# Designing a minibinder for a Nocardia SnoaL-like protein

The target is a SnoaL-like domain-containing protein from Nocardia.

Target sequence: MGTTPIEPRALTEREIGVVTRLLSAGAAGSADYLAQIPSARIIATWGAGSPSVDVVVSAASATASGVTDGIFASGGVTDRAGAPIGEVMLWVEHGRLSAIEYAWYTDARPTSLPDPAQIEV

Starting binder: SLEEYEDLFRELIERGGRHAVSLFVAWMDREEAEAAGRPLDERRYDRRLAYVAEKMGLSREEAVELVEIMREEGYSAEEVVSALRRLLAE

Nothing here is measured in a laboratory: every structure and outcome is a computed prediction.

## The target's strands and neighbouring loops

Claim: the binder with H19→S and the starting design bind about equally. True or false?

Result: False; predicted binding is far weaker. H19, in helix 2, only grazes target S74 and E87, and serine grazes just E87. The pose shifts, however, and binder R18 loses its hydrogen bonds to target S74 and its packing on G75, which may be the real cost.

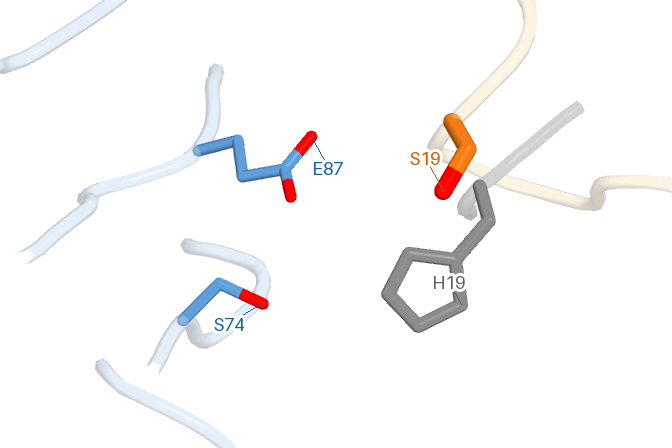
H19→S near target S74 and E87, with the old side chain gray, the new one orange and target residues blue. The close-ups each come from a single predicted structure, whose polar contacts are dashed; some don't hold up in repeat predictions, and the text doesn't count them.

Is the R38→L + R44→Y + R85→K variant a stronger or weaker binder?

Result: Far weaker in the prediction, with no reliable pose. In the starting design, loop residue R38 hydrogen-bonds to target M1's backbone, R44 in helix 3 lies against target W46 and W91, and R85 in helix 5 bonds to the backbone of target P84 and Y105. No single substitution can be blamed.

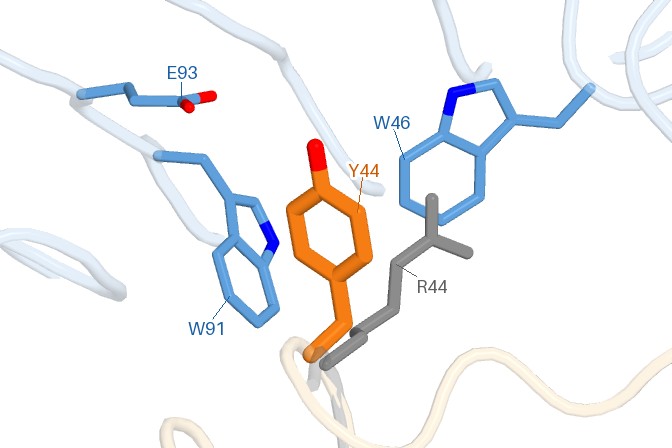
R44→Y by target W46, W91 and E93, with the variant laid onto the earlier pose.

Is R18→I an upgrade?

Result: No, it is a predicted downgrade. R18, in helix 2, hydrogen-bonds to target S74, covers G75 and G76, and forms a salt bridge with E87. Isoleucine packs against target E87 and Y105 and bonds to Y105 through its backbone, but its uncharged side chain cannot replace arginine's polar contacts.

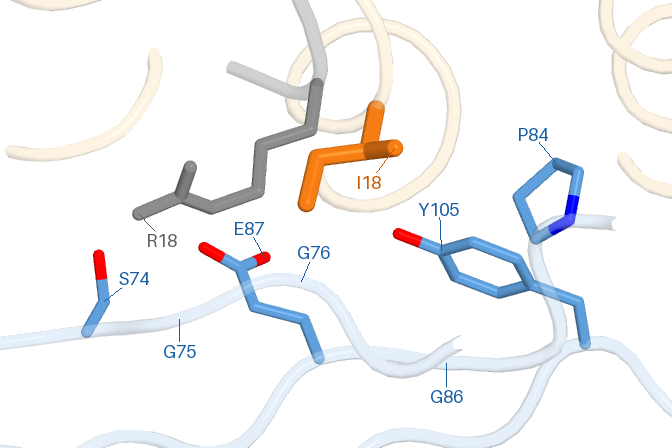
R18→I among target S74, G75, G76, E87 and Y105.

Does Y51→M reduce binding?

Result: Yes, the predicted drop is large, and no dependable pose emerges. Y51, in helix 3, rests on target I71 and S74 and hydrogen-bonds to S74. Methionine lacks both ring and hydroxyl, and either could matter.

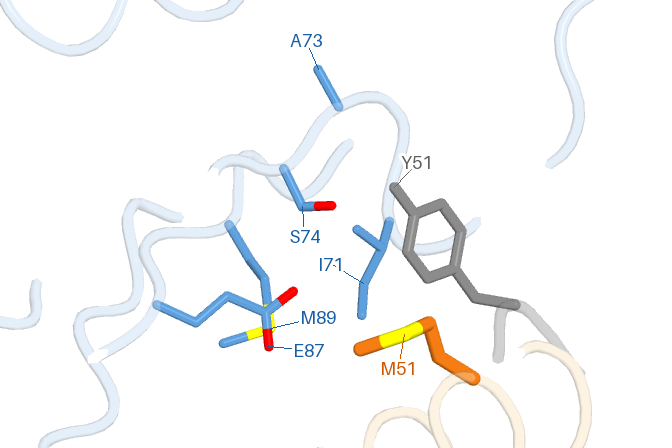
Y51→M near target I71, S74 and M89.

What is your verdict on R18→K: a help, a hindrance, or neither?

Result: A major predicted hindrance, leaving the pose uncertain. Lysine keeps the positive charge, so charge alone seems insufficient. Arginine's flat guanidinium group probably suits this spot because it can lie over the target's glycines while reaching both S74 and E87.

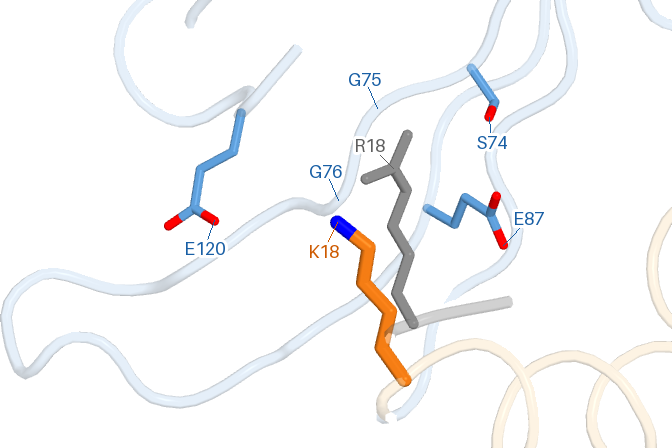
R18→K near target S74, G75, G76 and E87.

## Binder positions 28, 52 and 88

Claim: the M28→K variant and the starting design bind about equally. True or false?

Result: False; the variant is predicted to bind better and becomes the working design. M28, in helix 2, has no consistent target contact, and lysine merely brushes target W104. Binder R48 and R85 even lose some interactions, so the contacts do not explain the gain.

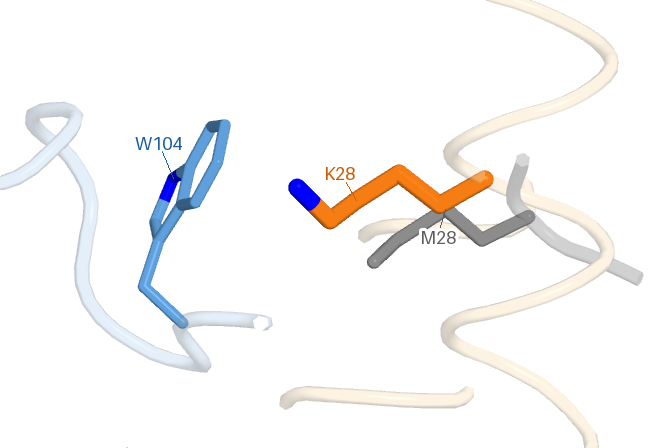
M28→K beside target W104.

Does V52→A make the working design a stronger or weaker binder?

Result: Stronger by prediction, so it is carried forward. Neither side chain at this helix 3 position steadily touches the target. Binder R48 gains packing on target E101 and leaves I71, while binder R47 loses its salt bridge to target D69. The smaller residue may let the helix settle differently.

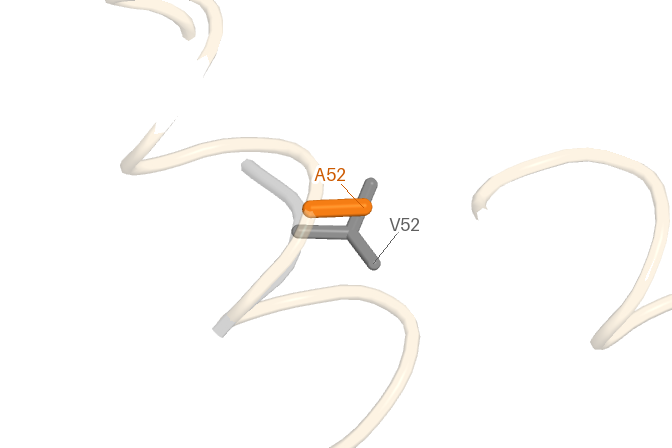
V52→A, with no target residue close enough to draw.

Is L88→A an upgrade over the working design?

Result: No, it is a steep predicted downgrade. L88, in helix 5, packs against the target's loop residue P84. Alanine makes no lasting contact, and binder A89 loses P84 too, suggesting that leucine's nonpolar bulk holds this end of the helix on the proline.

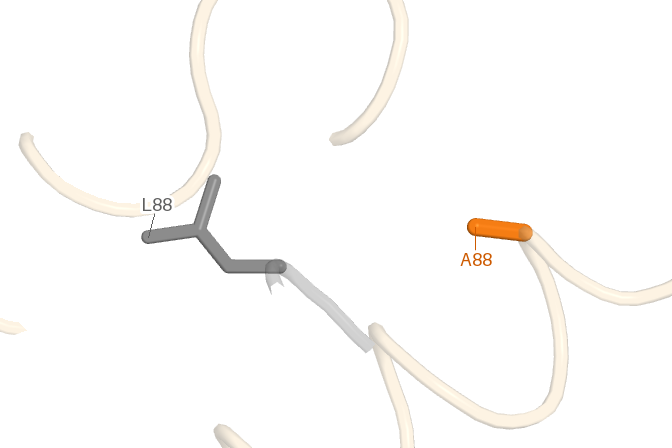
L88→A, with the old binder laid onto the new pose and no target residue close enough to draw.

## Around target W46 and E87

Does R44→Q reduce binding?

Result: Yes, predicted binding falls. In the working design, R44 lies against target W46 and W91 and now also forms a salt bridge with D54. Glutamine keeps the tryptophan contacts and hydrogen-bonds to target E101, but the bridge goes, as does the one from binder R43 to target E93. Positive charge appears useful here.

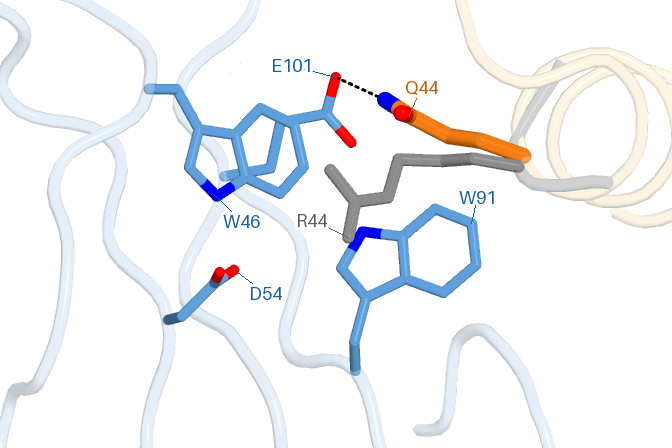
R44→Q among target W46, D54, W91 and E101.

On the present working design, is H19→S a help, a hindrance, or neither?

Result: Neither, really; predicted binding is about level, and it is not kept. Histidine's faint contacts with target S74 and E87 vanish, while binder R18 gains packing on E87. This time R18 keeps its hold on target S74, which may explain the contrast with the starting design.

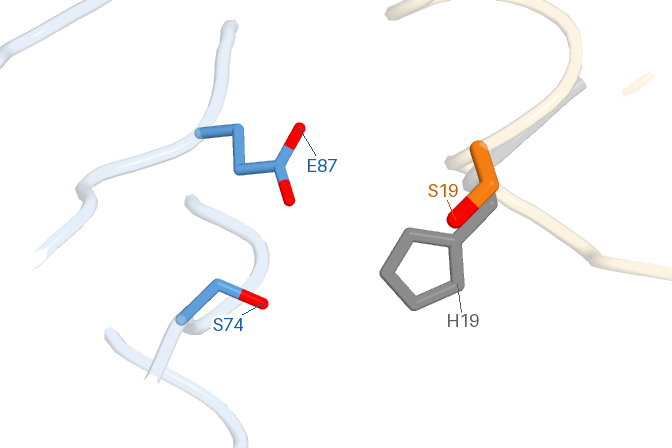
H19→S near target S74 and E87.

Claim: the H19→S + V67→L + E73→G variant and the working design bind about equally. True or false?

Result: False; predicted binding is far better, and all three substitutions enter the working design. S19 only skims target E87, and positions 67 and 73, in helix 4, make no steady target contact before or after. Binder S22 and the backbone of R18 gain hydrogen bonds to target Y105, and R18 packs on E87, though R18 and Y51 each give up a contact with target S74.

Since H19→S alone changes little on this background, the gain seems to need at least one helix 4 substitution, perhaps acting through the binder's own packing.

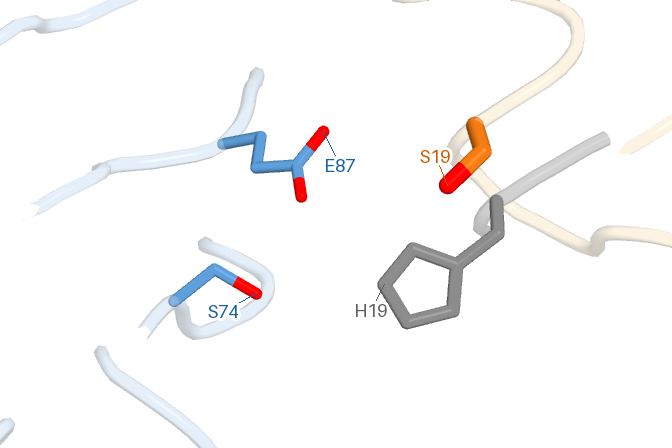
H19→S, one of the three substitutions, near target S74 and E87.

Is the S22→M + D29→S + R43→K variant stronger or weaker than the working design?

Result: Far weaker, as modelled. In helix 2, methionine trades S22's hydrogen bonds to target E87 and Y105 for packing on those residues, M89 and A103. D29→S removes a negative charge near target E101, and position 43 in helix 3 barely reaches target E93 either way. The lost hydrogen bonds are a plausible cause, but are not tested alone.

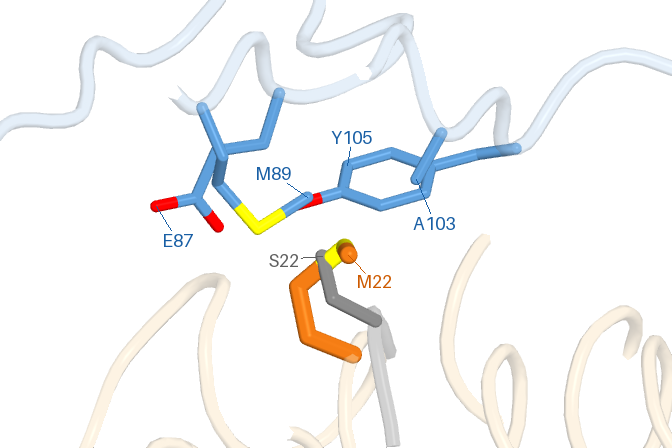
S22→M among target E87, M89, A103 and Y105.

Is R44→Q an upgrade on the current working design?

Result: No, it is a large predicted downgrade. Glutamine again keeps target W46 and W91 but loses D54, now with no bond to E101 in return. Binder R18 and R38 also lose hydrogen bonds to target Y105 and G2. Both backgrounds point to the value of arginine's charge.

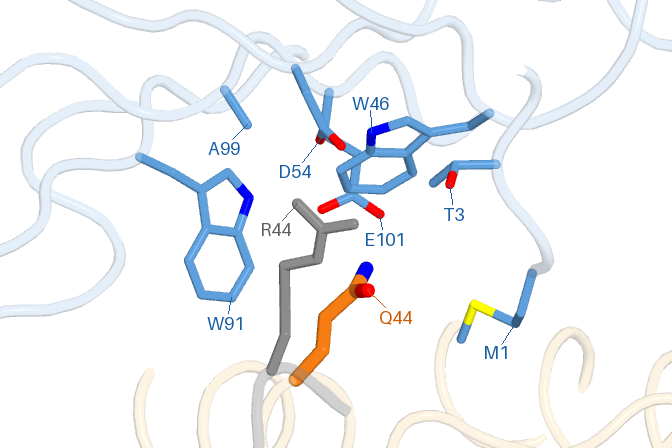
R44→Q near target W46, D54, W91 and E101.

## From the target's N-terminus to Y105

Does R38→Y + Y51→K + R85→S reduce binding?

Result: Yes, sharply, in the prediction. R38 bonds to target G2's backbone and packs on G2, T3 and G47, whereas tyrosine scarcely meets G2. K51 keeps target I71 but loses the hydrogen bond to S74. S85 gives up arginine's bond to target P84 and its packing on Y105 and T106. Three sites weaken together, so their shares are unknown.

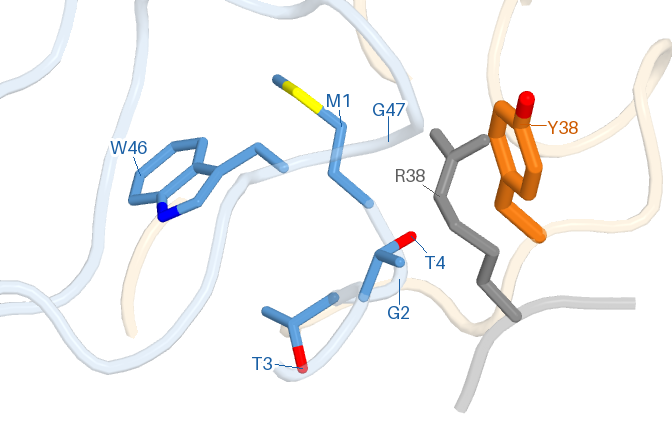
R38→Y near target G2, T3 and G47.

What is your verdict on V21→L + V25→A + R48→K: a help, a hindrance, or neither?

Result: A severe predicted hindrance. In helix 2, L21 adds target P84 to its Y105 contact, while A25 keeps Y105 but loses A103. In helix 3, K48 retains the salt bridge to target E101 but leaves M1. Binder R18 and S22 both lose hydrogen bonds to target Y105, so resizing the valines may unseat helix 2, though R48→K could contribute.

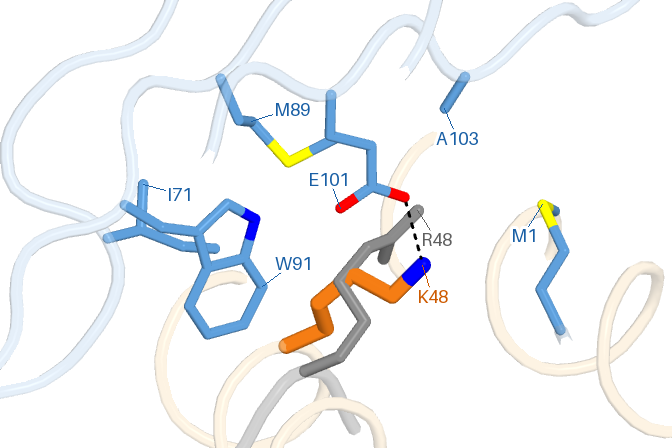
R48→K among target M1, M89, W91 and E101.

Claim: the R38→S + D41→I + Y51→M variant and the working design bind about equally. True or false?

Result: False; predicted binding is far worse, with no trustworthy pose. The substitutions remove R38, which grips the target's N-terminus, loop residue D41, which just brushes target M1, and Y51, which bonds to target S74. Y51→M alone is very damaging in the starting design and may be enough here.

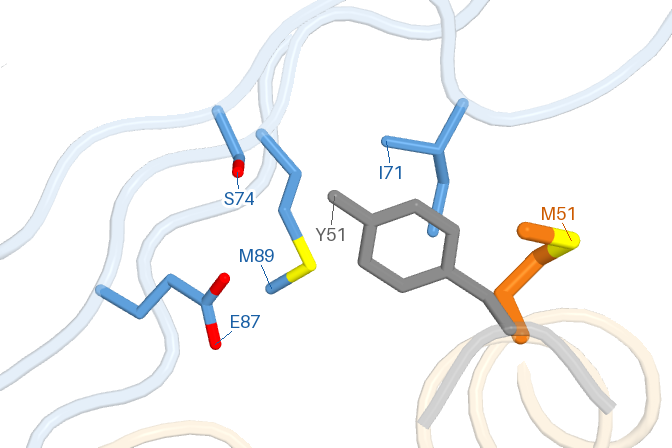
Y51→M near target I71, S74 and M89, with the variant laid onto the earlier pose.

Is the R18→P variant a stronger or weaker binder than the working design?

Result: Far weaker by prediction. Proline keeps target G76 and the backbone bond to Y105 but loses S74, G75 and E87, and it may strain the helix. Binder S19 picks up a hydrogen bond to target E87, apparently a poor replacement for the salt bridge.

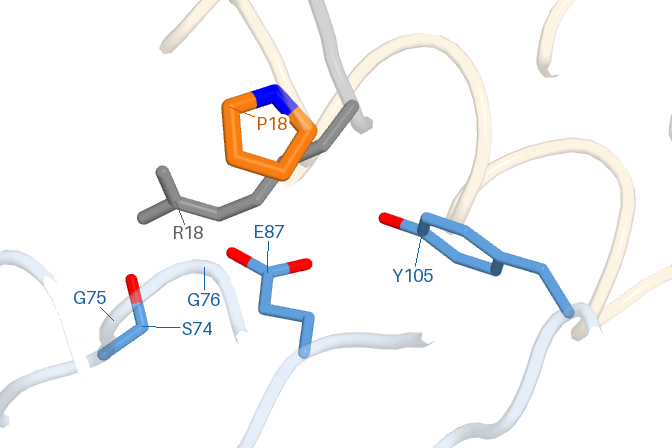
R18→P near target S74, G75, G76, E87 and Y105.

## What the target wants

The best design carries H19→S + M28→K + V52→A + V67→L + E73→G. It is predicted to bind far better than the starting design, with a confidently modelled interface.

Final binder: SLEEYEDLFRELIERGGRSAVSLFVAWKDREEAEAAGRPLDERRYDRRLAYAAEKMGLSREEAVELLEIMREGGYSAEEVVSALRRLLAE

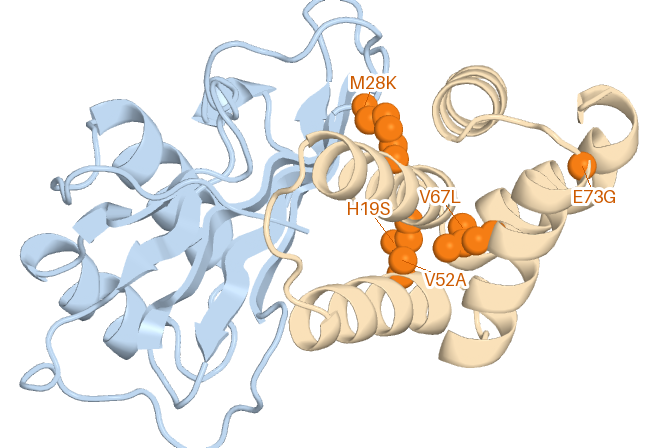
The final complex, with the target pale blue, the binder pale orange and side chains that differ from the start as orange spheres.

The predictions favor arginine at binder position 18, spanning target S74 to E87, and at 44, beside target W46, W91 and D54. They favor tyrosine at 51 for target I71 and S74, and a bulky nonpolar leucine at 88 for target P84.

Less certainly, since these change only in groups, they favor a small hydrogen-bonding serine at binder position 22, valines at 21 and 25 against target Y105, and arginines at 38, 48 and 85.

The predictions argue against swapping out these contact residues, even lysine for arginine at 18. The predicted gains all come from positions with little or no target contact, and such changes need checking in context, as the differing outcomes of H19→S show.